# Antibody Fv substitutions against an archaeal DUF1805 domain-containing protein

Target, a DUF1805 domain-containing protein from Archaea: MKTQTISLEKGKVTGYCIDLGKAPLLIIQAKKGYVMCGYLNMNAANKIGDIAGKVTGVKTFDEMLNAGVVEVSENAKLTGLTQGMNVKDFLNVLL

Starting Fv, with VH and VL each numbered sequentially: VH: QVQLVQSGAEVKKPGASVKVSCKASGYTFTYSFMNWVRQAPRQGLEWMGMIDLTDGTTRYAQKFKDRVTMTRDTSTSTVYMELSSLRSEDTAVYYCARLYVDSKSGSLTYYWGQGTLVTVSS VL: DIVMTQTPLSLSVTPGQPASISCRSSESHYFGDGFEGLYWYLHKPGQPPQLLIYLASNRSSGVPDRFSGSGSGTDFTLKISRVEAEDVGVYYCMQQWRARQTFGGGTKVEIK

The predicted pose of the binder on its target:
């Protein structure tokens, strides 16, 4: 498992990458929530009550950071986070 | 820049209804919730309910469930709150409000309309 | 259902001195342990409420760093390290749980 500390404008987040062979499992985690790749299930995040965003079609932390969020958890939406947000902006709210 | 502009003050008699509008500008209207909160004289803030602007689904506080209706018109970026069977204790300032992430600052903000005074008197 | 109890009901503070406001929920929000849907507002007469703190501890844009929030579970605290004249008003906590918002009763802050 690869981990990376990533500096954002207002603080730091942690990236986790597991190489699964065909595509990596990617997560970038802030203190109050996270962004996840397409391998992870948004319905599960909703049941747990996570503040989560999902992106698709990314293979690196840099690609994920520059992607737009395509789906958000209910608690993310209730917090004011929305689909279409840039991942960096999404994570900055959750530091 | 997000703005929430509410309709003007109203004077109503007991038993009547009031419909307060809240027009949003300066952002994408959908993909969020709009809340309605009121404050009666000399009292604290009281949440009335919310509407999901994506699909019009509503969730109301139990106290108001039988008397409140919230709707939206996406073509005009406007949300409405209607309170029926008005009583004198419904005299209050009514606010629309929403949590919003400012993309420039990357920070959460809670935008409030300017408030609408509804006075219920005989 | 959920009751948010704020203490104290009022504070009279000498300018430059600290202030501390507590907010207690009648129920633990285990879905909110990582979410902490607790917000602090300042309501000044004639103005809409102003968001100070979101998600228990995060300052909203433009809020001075003399304001800080802490706590989790059922117990939350807003601290003002040095109260200024512009900080006068009624402070509310609010907890958001499964879309429902519950406000505390408010704490009036005044200058001595």
């Amino acid at each position: 498992m690869k981990t990376q500390t990533i500096s954002l404008e207002k603080g730091k987040v942690t990236g986790y990458c597991i190489d699964l062979g065909k595509a990596p499992l990617l997560i970038i985690q802030a203190k109050k929530g996270y962004v996840m790749c397409g391998y992870l299930n948004m319905n599960a995040a909703n049941k747990i009550g996570d503040i989560a965003g999902k992106v698709t079609g990314v293979k690196t932390f840099d690609e994920m950071l520059n992607a737009g969020v395509v789906e958000v958890s209910e608690n993310a939406k209730l917090t004011g986070l929305t689909q279409g947000m840039n991942v960096k902006d999404f994570l900055n709210v959750l530091l | 820049q997000v703005q929430l502009v509410q309709s003007g003050a109203e004077v109503k008699k007991p038993g009547a209804s009031v419909k307060v509008s809240c027009k949003a500008s300066g952002y994408t209207f959908t993909y969020s919730f709009m809340n309605w909160v009121r404050q009666a004289p000399r009292q604290g803030l009281e949440w009335m309910g919310m509407i999901d602007l994506t699909d019009g689904t509503t969730r109301y506080a139990q106290k108001f469930k039988d008397r409140v209706t919230m709707t939206r018109d996406t073509s005009t970026s406007t949300v409405y709150m209607e309170l029926s069977s008005l009583r004198s204790e419904d005299t209050a300032v009514y606010y629309c409000a929403r949590l919003y992430v400012d993309s420039k600052s990357g920070s959460l903000t809670y935008y409030w309309g300017q408030g609408t005074l509804v006075t219920v008197s005989s | 259902d959920i009751v948010m109890t704020q203490t104290p009901l009022s504070l009279s503070v000498t300018p430059g001195q600290p202030a501390s406001i507590s907010c207690r929920s009648s129920e633990s929000h285990y879905f909110g342990d990582g979410f902490e849907g607790l917000y602090w507002y300042l309501h000044k007469p004639g103005q809409p409420p102003q968001l100070l703190i979101y998600l228990a501890s995060n300052r909203s844009s433009g809020v001075p760093d003399r304001f800080s929030g802490s706590g989790s579970g059922t117990d939350f605290t807003l601290k003002i390290s040095r109260v200024e004249a512009e900080d006068v008003g009624v402070y509310y906590c609010m907890q958001q749980w499964r879309a429902r918002q519950t406000f505390g009763g408010g704490t009036k802050v005044e200058i001595k």

All structures and binding effects described here were predicted by a model, and experiments might show otherwise.

Mutant 1. VH V101I/L108F was predicted to bind far more weakly than the baseline, at this point the starting Fv. In CDR-H3, VH Val101 had rested against target Leu81, Met85 and Val93, and VH Leu108 against target Thr79. The mutant could not be placed reliably on the target, so its contacts were unknown. Both substitutions added bulk and may have crowded this patch.

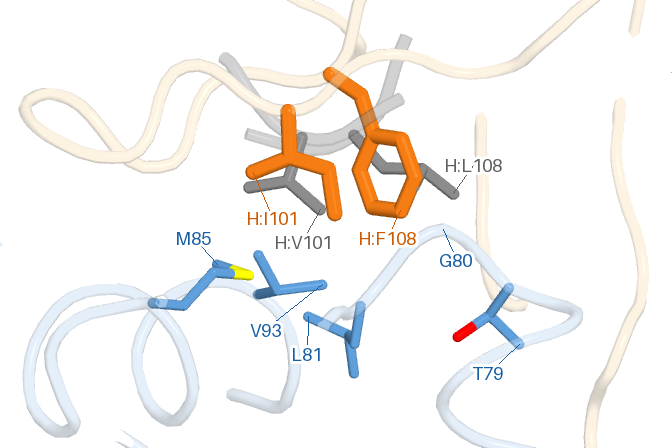
VH V101I/L108F near target Thr79, Gly80, Leu81, Met85 and Val93, with old side chains gray, new ones orange and target residues blue. Only one of the repeated predictions is pictured each time, with dashes for its possible hydrogen bonds; some don't hold up in repeat predictions, and the text doesn't count them.

Mutant 2. With VH G106L/VL G34F, binding was predicted to improve. VH Gly106 in CDR-H3 had only grazed the target, whereas leucine lay against target Glu9, Lys10, Asp89 and Asn92 and made a backbone hydrogen bond to Lys10. VH Leu108 also gained target Val93. VL residue 34 in CDR-L1 brushed target Lys32 before and after, so the leucine's added surface seemed the likelier cause, although it was not tested alone. This mutant became the baseline.

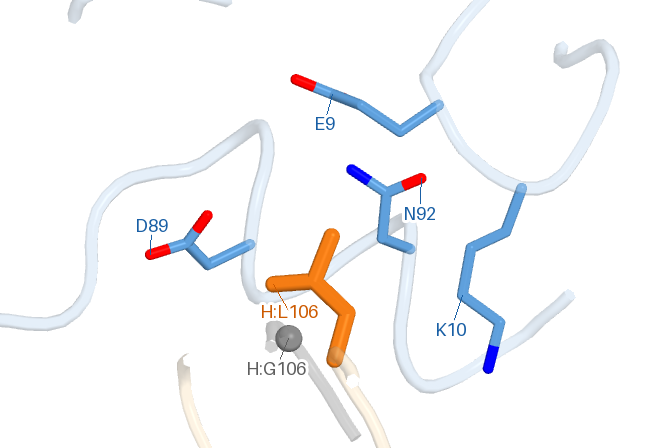
VH G106L beside target Glu9, Lys10, Asp89 and Asn92.

Mutant 3. Predicted binding by VH S103T/VL W97G surpassed that of the baseline. Neither original residue had a steady contact, and the replacements made only faint ones, VH Thr103 with target Asp89 and VL Gly97 with target Leu78. However, neighboring VL Arg98 now packed against target Glu74 and Leu78, and VH Val101 regained contact with target Leu81. Replacing the bulky tryptophan may have let CDR-L3 settle closer. Both substitutions were carried into the baseline.

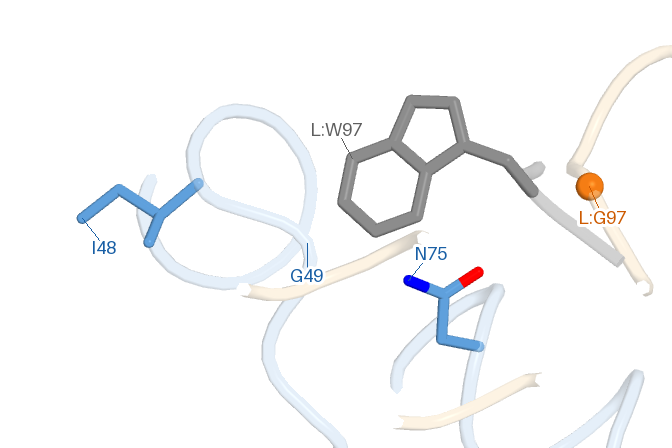
VL W97G with target Ile48, Gly49 and Asn75.

Mutant 4. Introducing VH V101L/VL G32N sharply lowered predicted binding. VH Leu101 kept target Met85 and Val93 but lost Leu81. Framework residue VL Tyr54 lost its hold on target Val93, and VL Arg98 traded a hydrogen bond to target Asn46 for one to Asn75. VL residue 32 had no steady contact in either form, which suggested that the longer leucine had disturbed the fit.

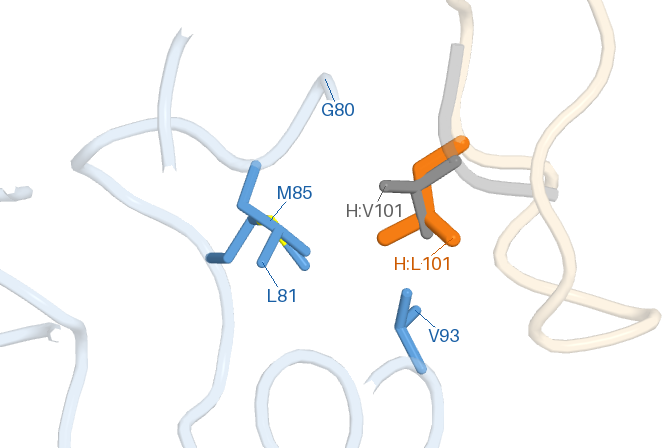
VH V101L among target Gly80, Leu81, Met85 and Val93.

Mutant 5. The VH T54S/V101L substitutions severely compromised predicted affinity. VH Ser54 in CDR-H2 preserved the threonine's hydrogen bond to target Lys77. VH Leu101 again lost target Leu81, VL Tyr54 again left target Val93, and VH Leu106 lost target Glu9. Similar damage with a different partner substitution pointed to the leucine at VH 101.

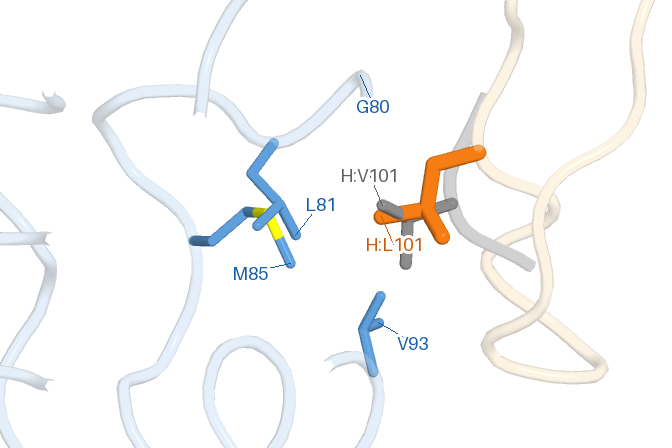
VH V101L with target Gly80, Leu81, Met85 and Val93.

Mutant 6. In the modelled complex, VH V101L/VL F31L bound far less favorably than the baseline. VH Leu101 touched target Gly80 in place of Leu81, VH Leu106 lost target Glu9 and its hydrogen bond to Lys10, and VH Leu108 lost target Val93. VL Leu31 reached target Leu78 and Thr79, where the phenylalanine had made no lasting contact, but this apparently could not offset the disruption of CDR-H3.

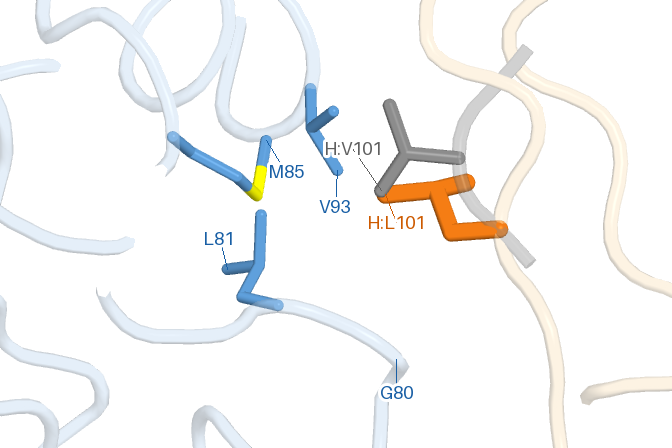
VH V101L alongside target Gly80, Leu81, Met85 and Val93.

Mutant 7. VH Y31T/VL G32N and the baseline were predicted to bind about equally. VH Tyr31 in CDR-H1 had covered target Thr82 and Gln83, and threonine kept only Thr82, so the aromatic ring appeared dispensable. VL Asn32 again made no steady contact, and its tolerance here further implicated VH V101L in mutant 4. The baseline was kept.

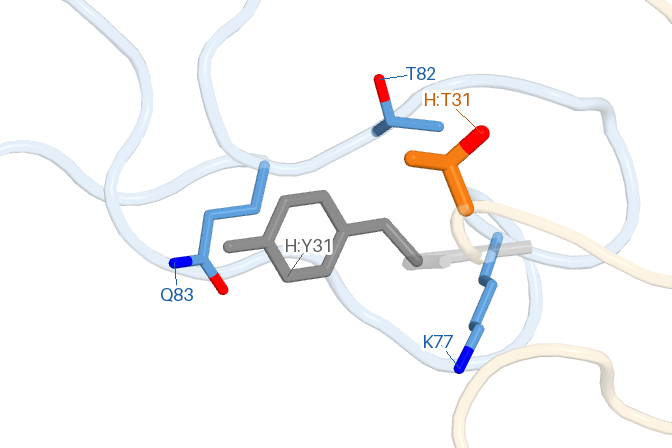
VH Y31T near target Lys77, Thr82 and Gln83.

Mutant 8. With VH T54S/VL F31L, binding was predicted to be compromised. VH Ser54 still hydrogen-bonded to target Lys77, and this time VL Leu31 had no stable contact. Elsewhere, VL Arg98 lost target Glu74 while VL Phe35 gained target Ile51. Contacts at the substituted positions did not explain the decline.

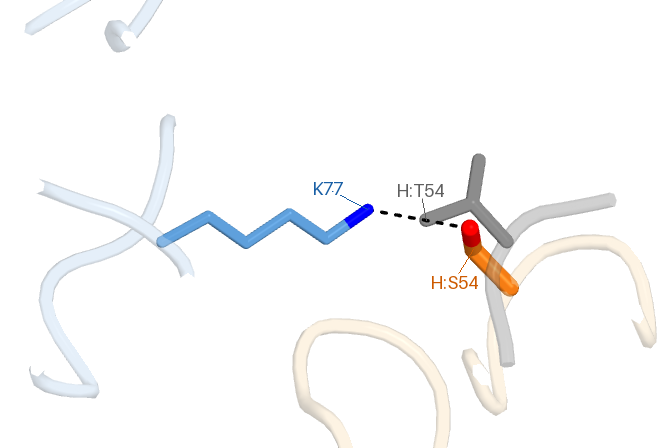
VH T54S next to target Lys77.

Mutant 9. Predicted binding by VL L55K/N58L trailed far behind that of the baseline. In CDR-L2, VL Leu55 had nestled against target Lys32, Ile51 and Thr79, and both it and VL Asn58 had hydrogen-bonded to Lys32. No dependable arrangement of the mutant complex emerged. Placing a positive charge near target Lys32 while removing a polar partner was a plausible cause, though the two effects could not be separated.

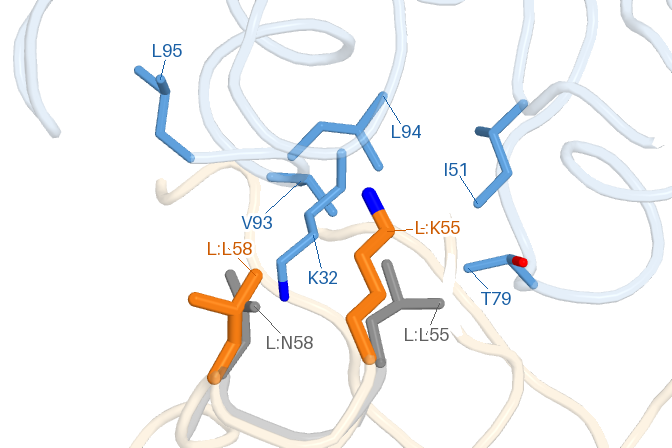
VL L55K/N58L superimposed on the baseline pose, with target Lys32, Ile51, Thr79, Val93, Leu94 and Leu95.

Mutant 10. Introducing VH F33Q/VL E36N greatly lowered predicted binding. VH Gln33 in CDR-H1 kept the phenylalanine's contacts with target Lys77 and Leu78 and added a hydrogen bond to the Leu78 backbone. Yet VH Met50 lost target Leu78, and the hydrogen bonds from VH Thr54 to target Lys77 and from VH Leu106 to target Lys10 disappeared. VL Asn36 gave up the glutamate's glancing contact with target Lys32. The missing aromatic ring, the missing negative charge or both could have been responsible.

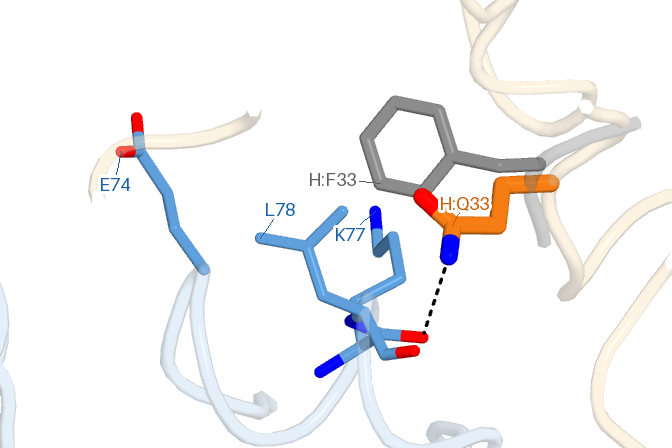
VH F33Q beside target Glu74, Lys77 and Leu78.

Mutant 11. The VL D33T/R98T substitutions left predicted affinity about the same. VL Arg98 had hydrogen-bonded to the backbone of target Asn46 and lain along Glu74, Asn75 and Leu78, of which threonine retained only Leu78. VL residue 33 shifted its faint contact from target Asn75 to Asp50. New CDR-L1 packing may have compensated, with VL Phe34 meeting target Gln29 and Lys32, and VL Phe35 meeting target Ile51. Neither substitution was carried forward.

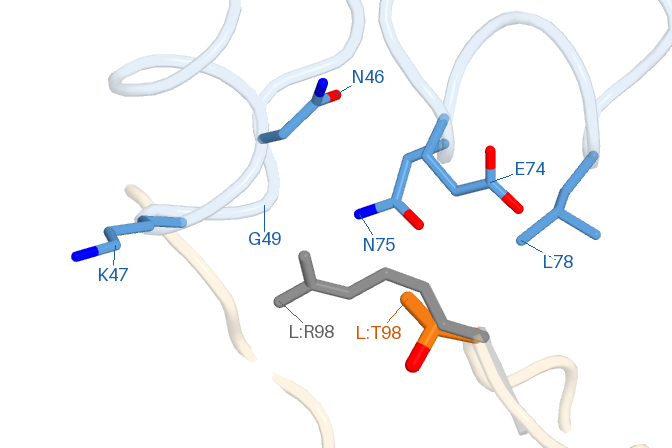
VL R98T with target Asn46, Lys47, Gly49, Glu74, Asn75 and Leu78.

Mutant 12. In the modelled complex, VH R59T/L99D bound less favorably than the baseline. Threonine abolished the salt bridge from VH Arg59 in CDR-H2 to target Glu74. VH Asp99 touched target Gly80 where leucine had touched Thr79, while VH Val101 lost target Leu81 and VH Leu108 lost target Val93. The cost may have come from the broken charge pair, from a carboxylate in largely nonpolar packing, or from both.

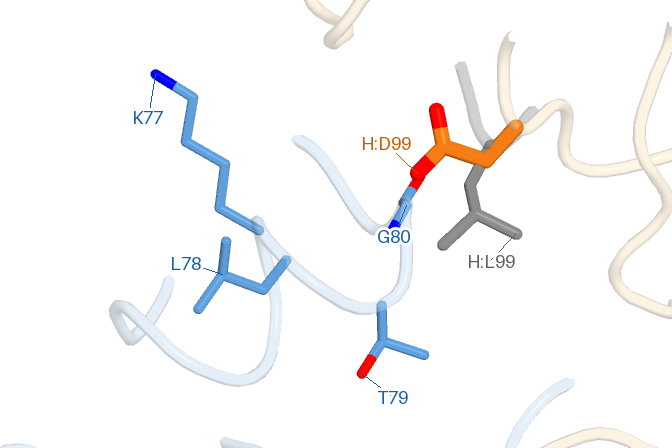
VH L99D near target Lys77, Leu78, Thr79 and Gly80.

Mutant 13. Against the baseline, VH V101W/VL D33S was predicted to bind much more weakly. VH Trp101 hydrogen-bonded to the backbone of target Thr79 and contacted Gly80, Leu81 and Val93, but lost Met85. Its CDR-H3 neighbors VH Ser105, Leu106 and Leu108 lost interactions with target Lys10, Glu9 and Thr79, respectively. VL Ser33 merely skimmed target Ile48, Gly49 and Asp50. Once more, a larger residue at VH 101 seemed to displace the loop.

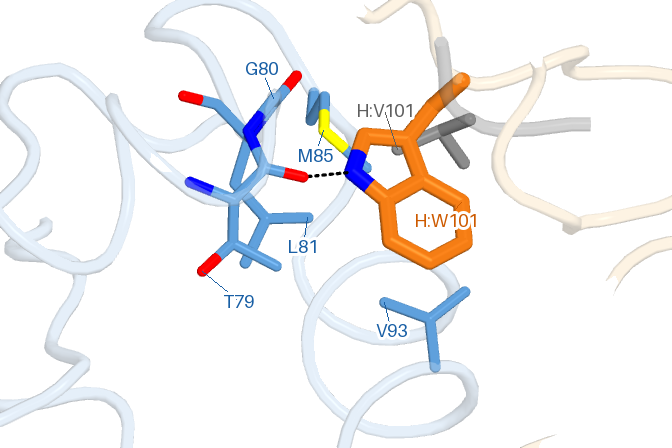
VH V101W among target Thr79, Gly80, Leu81, Met85 and Val93.

Mutant 14. With VH R59T/L108F, binding was predicted to be severely compromised. The salt bridge to target Glu74 was again absent. VH Phe108 kept target Thr79 and Val93 and added Leu81, but VL Tyr54 and Leu55 lost their packing against target Val93 and Thr79, respectively. The ring may have pushed these VL residues aside, an idea consistent with mutant 1, although VH L108F was never tested alone.

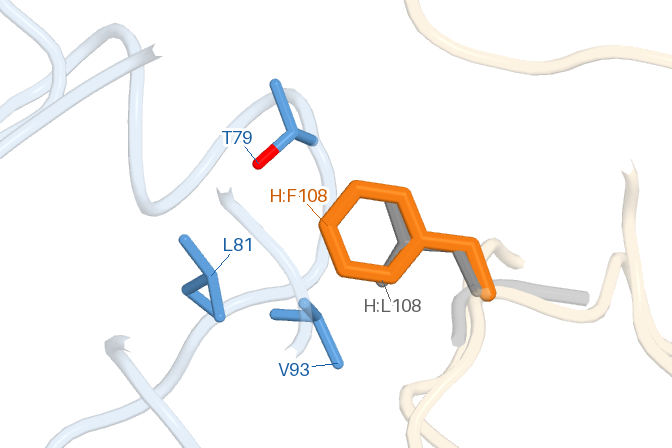
VH L108F beside target Thr79, Leu81 and Val93.

Mutant 15. Predicted binding by VL Y39D/N58R fell far short of the baseline's. VL Arg58 gave up the asparagine's hydrogen bond to target Lys32 and bonded to the backbone of Val93 and Leu95, bringing its positive charge close to target Lys10. VL Asp39 in CDR-L1 lost the tyrosine's light contact with target Thr79. Hydrogen bonds from VH Leu106 to target Lys10 and from VL Tyr54 to target Val93 also broke. Charge repulsion may have contributed, as may removal of the tyrosine ring.

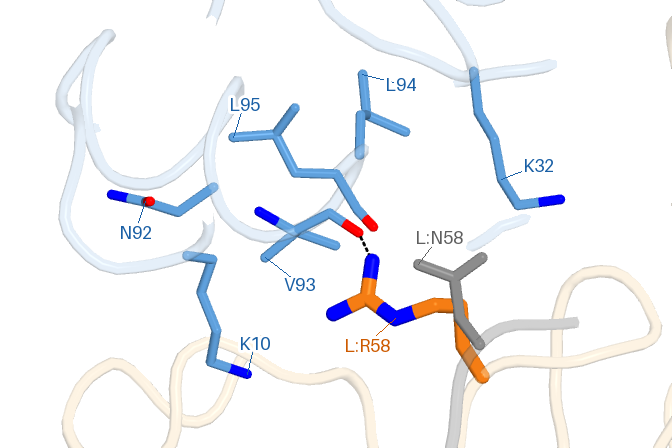
VL N58R with target Lys10, Lys32, Asn92, Val93, Leu94 and Leu95.

The best design overall was mutant 3, carrying VH S103T/G106L and VL G34F/W97G. It was predicted to bind far better than the starting Fv, with moderate confidence in the modelled interface.

Final Fv: VH: QVQLVQSGAEVKKPGASVKVSCKASGYTFTYSFMNWVRQAPRQGLEWMGMIDLTDGTTRYAQKFKDRVTMTRDTSTSTVYMELSSLRSEDTAVYYCARLYVDTKSLSLTYYWGQGTLVTVSS VL: DIVMTQTPLSLSVTPGQPASISCRSSESHYFGDFFEGLYWYLHKPGQPPQLLIYLASNRSSGVPDRFSGSGSGTDFTLKISRVEAEDVGVYYCMQQGRARQTFGGGTKVEIK

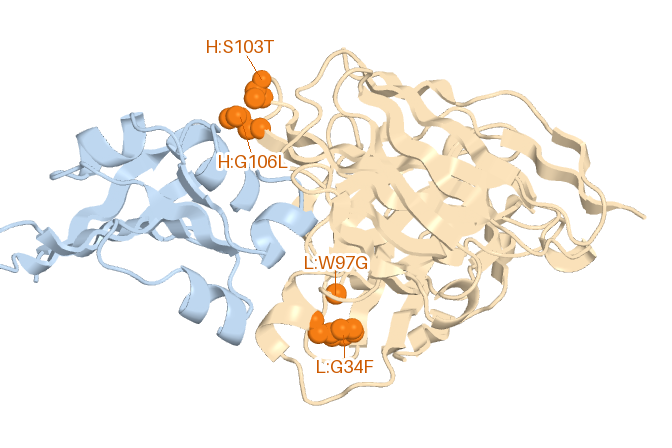
The whole final complex, with the target pale blue, the Fv pale orange and side chains that differ from the start as orange spheres.

The predictions favored a closely fitted, aliphatic CDR-H3: valine at VH 101 against target Leu81, Met85 and Val93, leucines at VH 99 and 108 around target Thr79, and leucine at VH 106 reaching target Glu9, Lys10, Asp89 and Asn92. Around target Leu78 they favored nonpolar VH Phe33 and Met50, hydrogen-bonding VL Gln96, and probably a small residue at VL 97. The target's charged residues were best met by complementary or polar partners, with VH Asp52 and Thr54 at Lys77, VH Arg59 at Glu74, and VL Ser57 and Asn58 at Lys32, backed by nonpolar VL Leu55. VH 31 and VL 98 tolerated threonine in the pairs tested.

The predictions argued most consistently against enlarging VH Val101. With less certainty, since substitutions came in pairs, they also disfavored an aromatic ring at VH 108, positive charge at VL 55 or 58, polar replacements at VH 33 or 99, and loss of VH Arg59. New contacts at a substituted position did not improve predicted binding when its neighbors lost theirs.